Predicted effects of side-chain changes in a four-helix minibinder against a helical protein from Micrococcaceae

The target is a protein from Micrococcaceae, and the sequence used here may be only one domain of it. Its binding site poses a mixed chemical problem. Two helical stretches offer a greasy surface of leucine, isoleucine, tyrosine and phenylalanine, while a tryptophan and several arginines crowd the edges, with an aspartate among them. A binder has to fill the greasy part closely and still find suitable partners for the charges around it. Both the structures and the outcomes described here are computed from models of the two proteins together; none has been measured.

Target sequence: MFRWVGNRDQLLTDILTSLASSTFRDIQEAVDEVGAERIVRAAELYAEILISSEYYRTFLNRDPERALRLISTKVSPLQRQIVTFFEQILNEEEAADRFTHSLPTPDLAYVIVRVMESFLYSDLIIGEQPDAGKVRSAVSAVLGCLQD

The starting design is a minibinder of 93 residues that meets the target mainly through its helices 1 and 4.

Starting binder sequence: MKKNDDRRDARQLLKFKAMEFVASDDDDPDSRSELLEEINERIEKLSDKLDPDDISKFKKLMKKIANNDADEDDYDELFKVIRRLLRQVSDSD

The predicted pose of the binder on its target:
Amino acid sequence: MFRWVGNRDQLLTDILTSLASSTFRDIQEAVDEVGAERIVRAAELYAEILISSEYYRTFLNRDPERALRLISTKVSPLQRQIVTFFEQILNEEEAADRFTHSLPTPDLAYVIVRVMESFLYSDLIIGEQPDAGKVRSAVSAVLGCLQD
Amino acid sequence: MKKNDDRRDARQLLKFKAMEFVASDDDDPDSRSELLEEINERIEKLSDKLDPDDISKFKKLMKKIANNDADEDDYDELFKVIRRLLRQVSDSD
Repeated sequence: MFRWVGNRDQLLTDILTSLASSTFRDIQEAVDEVGAERIVRAAELYAEILISSEYYRTFLNRDPERALRLISTKVSPLQRQIVTFFEQILNEEEAADRFTHSLPTPDLAYVIVRVMESFLYSDLIIGEQPDAGKVRSAVSAVLGCLQD
Repeated sequence: MKKNDDRRDARQLLKFKAMEFVASDDDDPDSRSELLEEINERIEKLSDKLDPDDISKFKKLMKKIANNDADEDDYDELFKVIRRLLRQVSDSD
């Protein structure tokens, strides 16, 4: 009857936010595209990195309920961090007049993250293989509908 | 050049093994002991960048878990020590 809640979840949160920060830096250095394609490529590359990571897949599969709680809800800062990353790159492309859209930018950033995650955890949700190509296609479709 | 790449790999592997350990169910003590030994191997590779007192605490707690001597307070301290070690690794990024 051991209690793990406070320090265990704090340690997990520290690890997850550190890995996310490193992933965002890698994406910013690797993506050369501009405008809407920058957002599409960032989402695709984020998915590629997570899908190919044995450590992240092991984490998700050991205790899926706890993993999804920490990565997908407000009990950790991780979702806000991811949304903030996409909000930042949207703001940059908008400020440079390389992309315009019809939603408030924070709402679009949130939608992009939800759409991206549809194909990141699909094995845990509906039993289908995660797929970065589907992330690219879906994010492209959303952005295409919102231009004009 | 190659040494900087090996150290970055060791830092990432420490984070990965710590995440695997913390995410594991506490119902498998042999698996937990093996994960802690893997974490210790990564700590040894990074020892020149880490507080020796934290390394010593980690090793003592690892042995308590391997001997089935650890209680809830020992696990709480273990998580705190791992958090401190990971912060030391991240600060050298």

In the starting model, Phe16, Met19 and Val22 of binder helix 1 lie against the target's Leu11, Leu12, Ile15, Leu19, Tyr55 and Phe59. From helix 4, binder Phe79, Ile82 and Leu86 cover target residues from Trp4 to Ile15, and binder Arg83 pairs with target Asp14.

The first variant combines Phe16→Leu and Val22→Arg, both in helix 1. As long as these two changes are included, the binder is predicted to fall far behind the starting design, which remains the best design so far. Phe16 had rested on target Leu19 and Tyr55, and Val22 on target Arg8, Leu11 and Leu12, with a backbone hydrogen bond to Arg8. The variant's model is too uncertain to assign new contacts. A plausible reason for the drop is that Arg22 brings a large positive charge to a spot already occupied by the target's Arg8, although the pair does not separate the two changes.

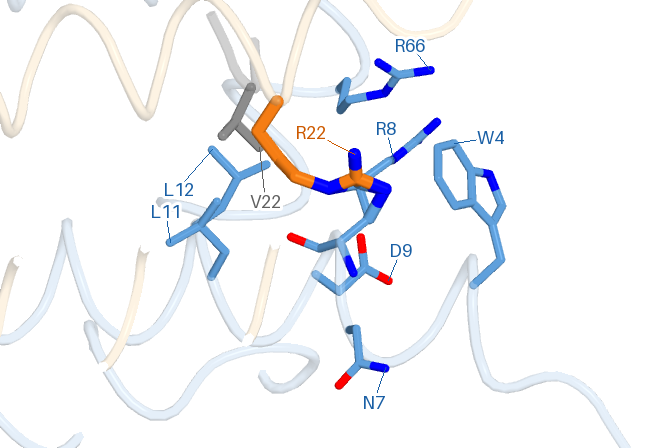
Close-up of Val22→Arg, with the old side chain in gray, the new one in orange and target residues including Arg8, Leu11 and Leu12 in blue. In every panel, a dashed line is a polar contact in that particular model; the description keeps to bonds found in a majority of the models.

The second variant carries Met19→Phe and Ala23→Asn, again in helix 1. The predicted binding outlook is positive: it ranks better than the starting design and becomes the best design so far, so both changes are carried forward. Met19 had touched target Ile15, Leu19, Tyr55 and Phe59; Phe19 keeps all four and adds Leu12 and Leu16. Ala23 had touched only Phe59, whereas Asn23 also makes a backbone hydrogen bond to target Arg62 and a hydrogen bond to Arg66. The broader greasy contact of the aromatic ring probably helps, but the gain belongs to the pair.

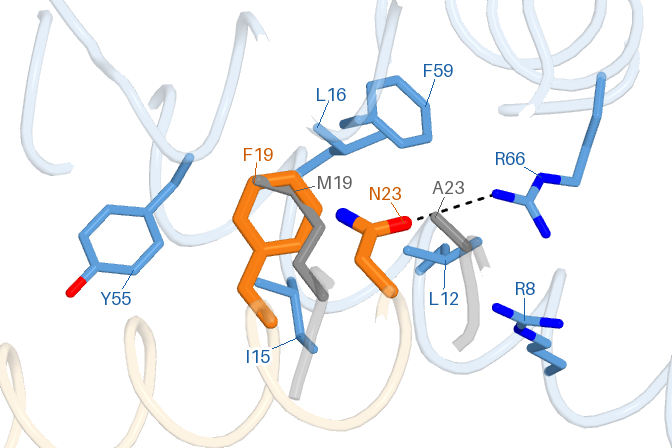
Close-up of Met19→Phe and Ala23→Asn beside target Leu12, Ile15, Leu16, Tyr55, Phe59 and Arg66.

The third variant tests Phe19→Pro in helix 1 with Tyr75→Phe in helix 4. Under these changes, the predicted affinity of the binder moves sharply downward, and the best design so far is kept. Phe19 had filled the greasy patch from Leu12 to Phe59 on the target, and Tyr75 had rested on target Trp4. No reliable contacts can be read for either replacement. Proline is a poor fit within a helix and lacks the aromatic ring, which likely accounts for much of the loss, though the change at Tyr75 came with it.

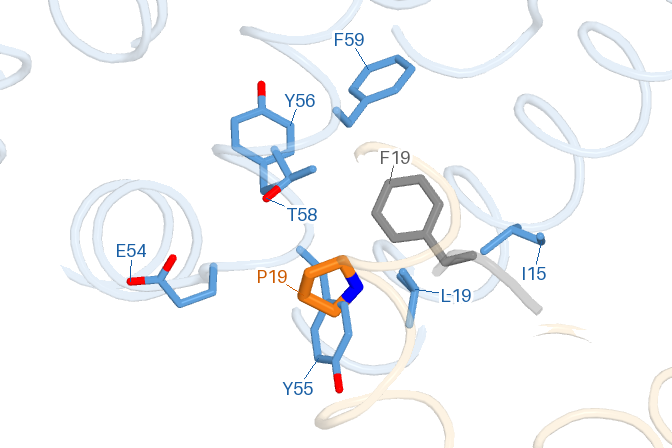
Close-up of Phe19→Pro, laid onto the earlier design's pose, near target Ile15, Leu19, Tyr55 and Phe59.

The fourth variant pairs Gln12→Asn in helix 1 with Asp26→Met in the loop that follows it. As long as both are included, the binder is predicted to track the best design so far closely, and neither is carried forward. Residue 12 has only a marginal contact with target Ser22 before and after. Asp26 had leaned on target Trp4 and formed a salt bridge with Arg8; Met26 gives up both but still lies against Arg8. The greasy contact may make up for the lost charge pairing.

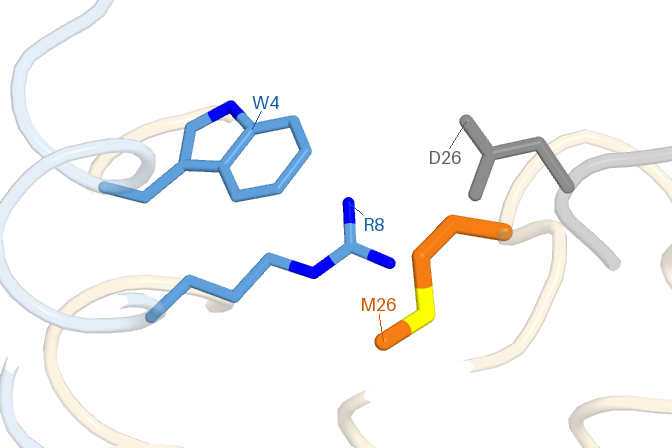
Close-up of Asp26→Met beside target Trp4 and Arg8.

The fifth variant joins Asp76→Glu and Leu86→Tyr, both in helix 4. The predicted binding outlook is strongly negative, and the best design so far stands. Asp76 had a hydrogen bond to target Asn7, while Glu76 makes only slight contact with Arg3, Trp4 and Asn7. Leu86 had sat on target Ile15; Tyr86 reaches Asp14, Ile15 and Ser18, with a hydrogen bond to Ser18. Elsewhere, binder Lys15 loses its packing on Ser18 and Phe79 its contact with Leu11. Tyrosine may simply be too bulky here, so that its own new contacts cost others, but the change at Asp76 could also contribute.

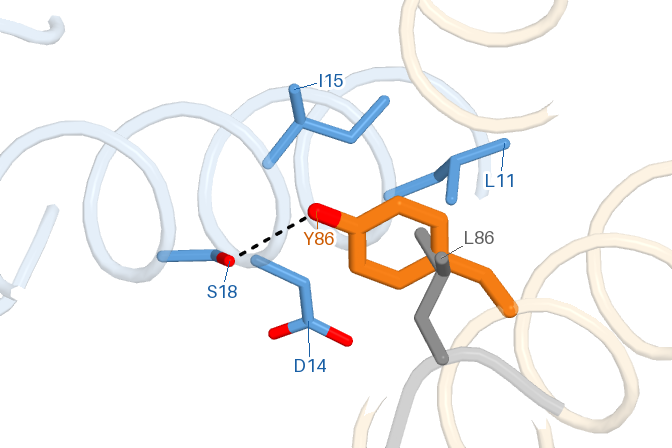
Close-up of Leu86→Tyr beside target Leu11, Asp14, Ile15 and Ser18.

The sixth variant makes two conservative changes in helix 4, Glu72→Asp and Arg83→Lys. Under them, the predicted affinity of the binder hardly moves, and the best design so far is unchanged. Glu72 had only grazed target Met1 and Trp4, while Asp72 settles against Arg3 and Trp4. Arg83 had covered target Gln10 and Leu11 and formed a salt bridge with Asp14; Lys83 keeps only the salt bridge. Preserving the positive charge opposite Asp14 may be what matters most at this position.

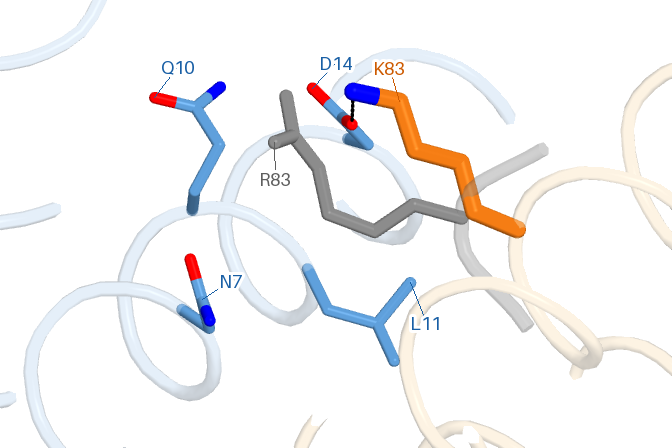
Close-up of Arg83→Lys beside target Asn7, Gln10, Leu11 and Asp14.

The seventh variant has a single change, Leu86→Asp in helix 4. As long as it is included, the binder is predicted to rank far below the best design so far, which is retained. Leu86 had rested on target Ile15, and Asp86 holds no lasting contact with the target. Because nothing else differs, the loss can be assigned to this position: a charged, polar side chain is a poor partner for the greasy Ile15.

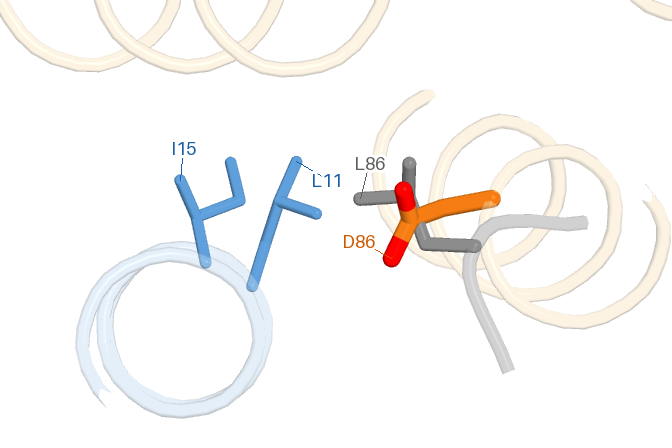
Close-up of Leu86→Asp beside target Leu11 and Ile15.

The eighth variant combines Asn23→Ser in helix 1 with Ile82→Leu in helix 4. The predicted binding outlook is neutral, about level with the best design so far, and neither change is kept. Asn23 had touched target Phe59 and bonded to Arg62 and Arg66; Ser23 retains only the contact with Phe59. Leu82 lies on target Leu11 just as Ile82 did. The hydrogen bonds of Asn23 may therefore add little, unless the change at residue 82 offsets their loss.

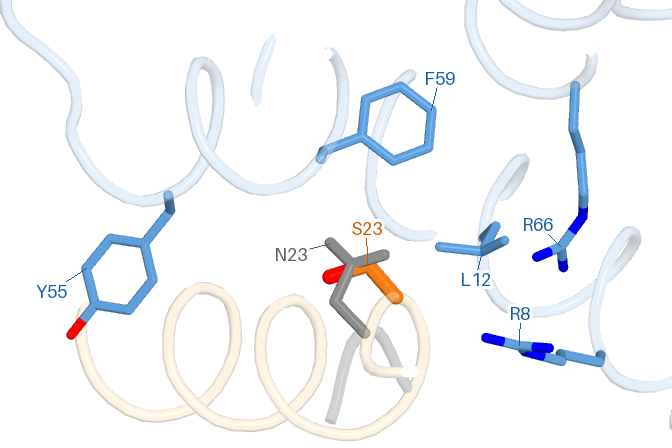
Close-up of Asn23→Ser beside target Phe59 and Arg66.

The ninth variant carries Ser24→Asn, in the loop after helix 1, and Arg32→Leu, in helix 2. Under these changes, the predicted affinity of the binder stays about where it was, and the best design so far remains in place. Residue 24 has a faint contact with target Arg8 and Arg62 in both forms. Arg32 had only brushed target Trp4, and Leu32 does not hold even that, while binder Tyr75 gains contact with target Phe2. Both positions seem to lie at the margin of the interface.

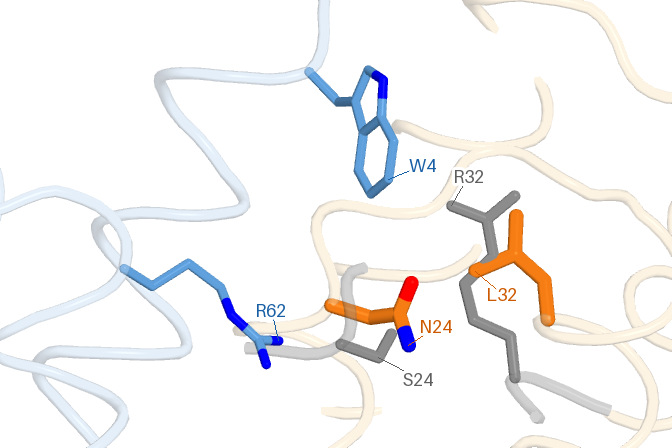
Close-up of Ser24→Asn and Arg32→Leu beside target Trp4 and Arg62.

The tenth variant changes Arg32→Ser alone. As long as it is included, the binder is predicted to perform about as well as the best design so far, which is not replaced. The slight contact of Arg32 with target Trp4 disappears, and binder Tyr75 also loses its packing on Trp4. Since neither a greasy nor a small polar residue shifts the prediction, Arg32 probably contributes little.

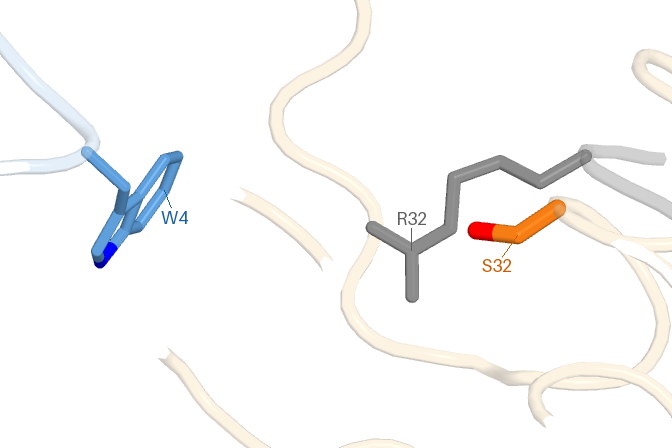
Close-up of Arg32→Ser beside target Trp4.

The eleventh variant combines Lys15→Arg in helix 1 with Ile82→Phe in helix 4. The predicted binding outlook is negative, worse than the best design so far, which is kept. Arg15 reproduces the hydrogen bond of Lys15 to target Ser18 and its packing on Ser18 and Leu19, and Phe82 still covers target Leu11. Some contacts even appear elsewhere, including a salt bridge between binder Glu29 and target Arg8. The listed contacts do not explain the decline, and the pair does not show which change is responsible.

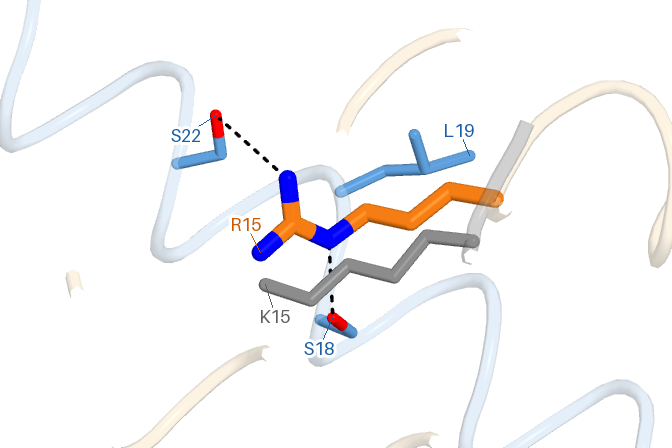
Close-up of Lys15→Arg beside target Ser18, Leu19 and Ser22.

The twelfth variant brings together Phe16→Leu and Val22→Gly in helix 1. Under them, the predicted affinity of the binder moves strongly upward; this is the new best design so far, and both changes are carried forward. Leu16 keeps the contacts of Phe16 with target Leu19 and Tyr55. Gly22 gives up the packing of Val22 on Arg8, Leu11 and Leu12 but retains the backbone hydrogen bond to Arg8. Binder Lys15 gains contact with Ile15, and Asp76 with Asn7. Phe16→Leu also featured in the first variant, which suggests that the contrast lies mostly at residue 22, where a minimal side chain may suit the space near Arg8 better than a long charged one.

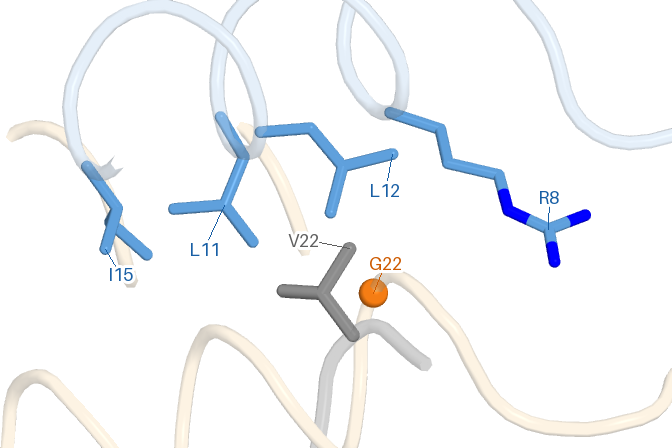
Close-up of Val22→Gly beside target Arg8, Leu11, Leu12 and Ile15.

The thirteenth variant tests Leu16→Gln in helix 1 with Phe79→Met in helix 4. As long as both are included, the binder is predicted to do worse than the best design so far, which stays as it was. Gln16 keeps target Tyr55 but loses Leu19, and Met79 keeps Asn7, Arg8 and Leu11 but loses Trp4. Binder Lys15 also comes away from Leu19. Replacing a greasy side chain with a polar one and an aromatic ring with a flexible chain probably weakens the cover on both helices, but the shares cannot be separated.

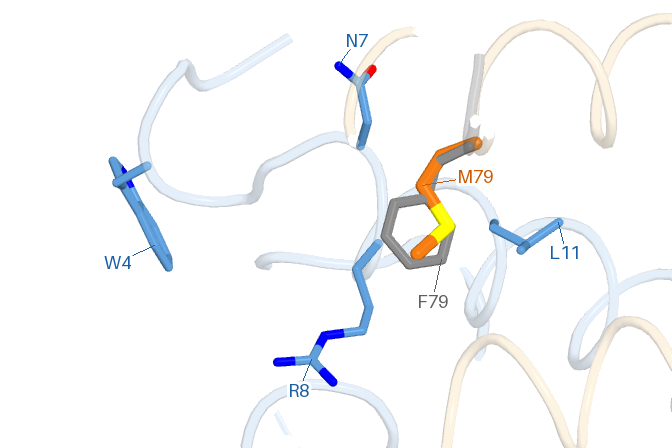
Close-up of Phe79→Met beside target Trp4, Asn7, Arg8 and Leu11.

The fourteenth variant makes one change, Leu86→Ile in helix 4. The predicted binding outlook is positive, better than the best design so far, so Ile86 is carried forward. Like Leu86, it rests on target Ile15. Around it, binder Asp73 gains a salt bridge with Arg3 and Asp76 gains contact with Trp4, while Lys15 loses Ile15 and the backbones of Gly22 and Ser24 lose hydrogen bonds to Arg8. The gain belongs to this change, but the mixed contacts do not clearly explain it; the different branching of isoleucine may fit slightly better.

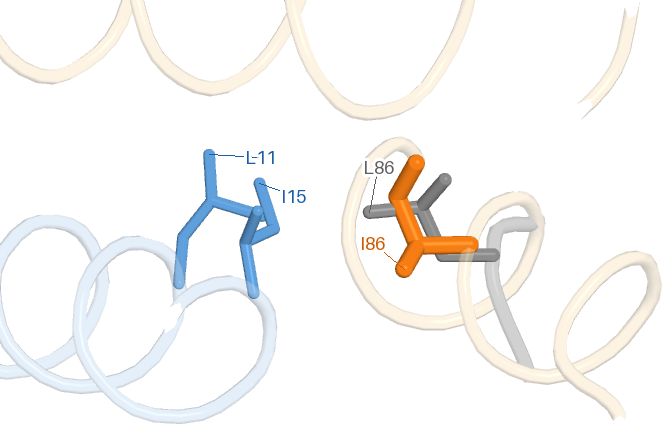
Close-up of Leu86→Ile beside target Leu11 and Ile15.

The fifteenth variant pairs Phe19→Ala in helix 1 with Asp76→Ala in helix 4. Under these changes, the predicted affinity of the binder falls steeply, and neither is adopted. Phe19 had covered target Leu12, Ile15, Leu16, Tyr55 and Phe59; Ala19 reaches only Ile15 and Tyr55. Asp76 had a salt bridge with Arg3, a hydrogen bond to Asn7 and contact with Trp4, of which Ala76 keeps only the last. Lost greasy cover and lost polar pairing both plausibly contribute.

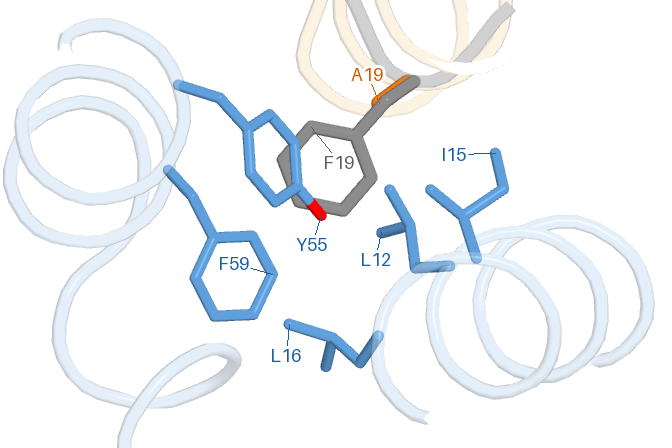
Close-up of Phe19→Ala beside target Leu12, Ile15, Leu16, Tyr55 and Phe59.

The overall best design is therefore the one with Leu16, Phe19, Gly22, Asn23 and Ile86, predicted to be far better than the starting design.

Final binder sequence: MKKNDDRRDARQLLKLKAFEFGNSDDDDPDSRSELLEEINERIEKLSDKLDPDDISKFKKLMKKIANNDADEDDYDELFKVIRRLIRQVSDSD

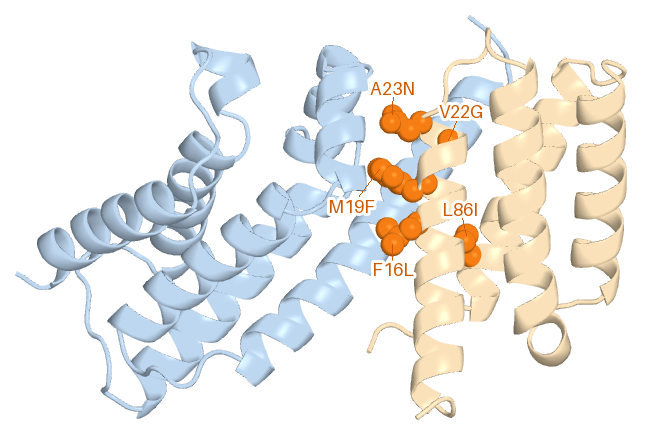
The whole final complex, with the target in pale blue, the binder in pale orange and the side chains that differ from the start as orange spheres.

Taken together, the predictions favor a binder that covers this target's greasy helical surface with well-sized side chains and places charge only where a partner exists. Binder residue 86 gives the clearest lesson: against target Ile15 it wants a compact aliphatic side chain, with isoleucine ahead of leucine and aspartate strongly disfavored; tyrosine also did badly, though in a pair. Residue 19 appears to need a large aromatic side chain against the patch from Leu12 to Phe59, since proline and alanine both appeared in variants that fell far behind. Leucine serves well at residue 16, and glycine at residue 22, where arginine is best avoided near target Arg8.

The evidence is softer elsewhere. Residue 82 accepts isoleucine or leucine over target Leu11, with phenylalanine in doubt, and an aromatic residue at 79 looks worth keeping beside Trp4. A positive charge at residue 83 suits target Asp14, and aspartate at 76 seems worth keeping near Arg3 and Asn7, as both replacements came in poor pairs. Binder residues 12, 24, 26, 32 and 72 tolerate the changes tried, so they offer room to adjust other properties, with little predicted effect on binding.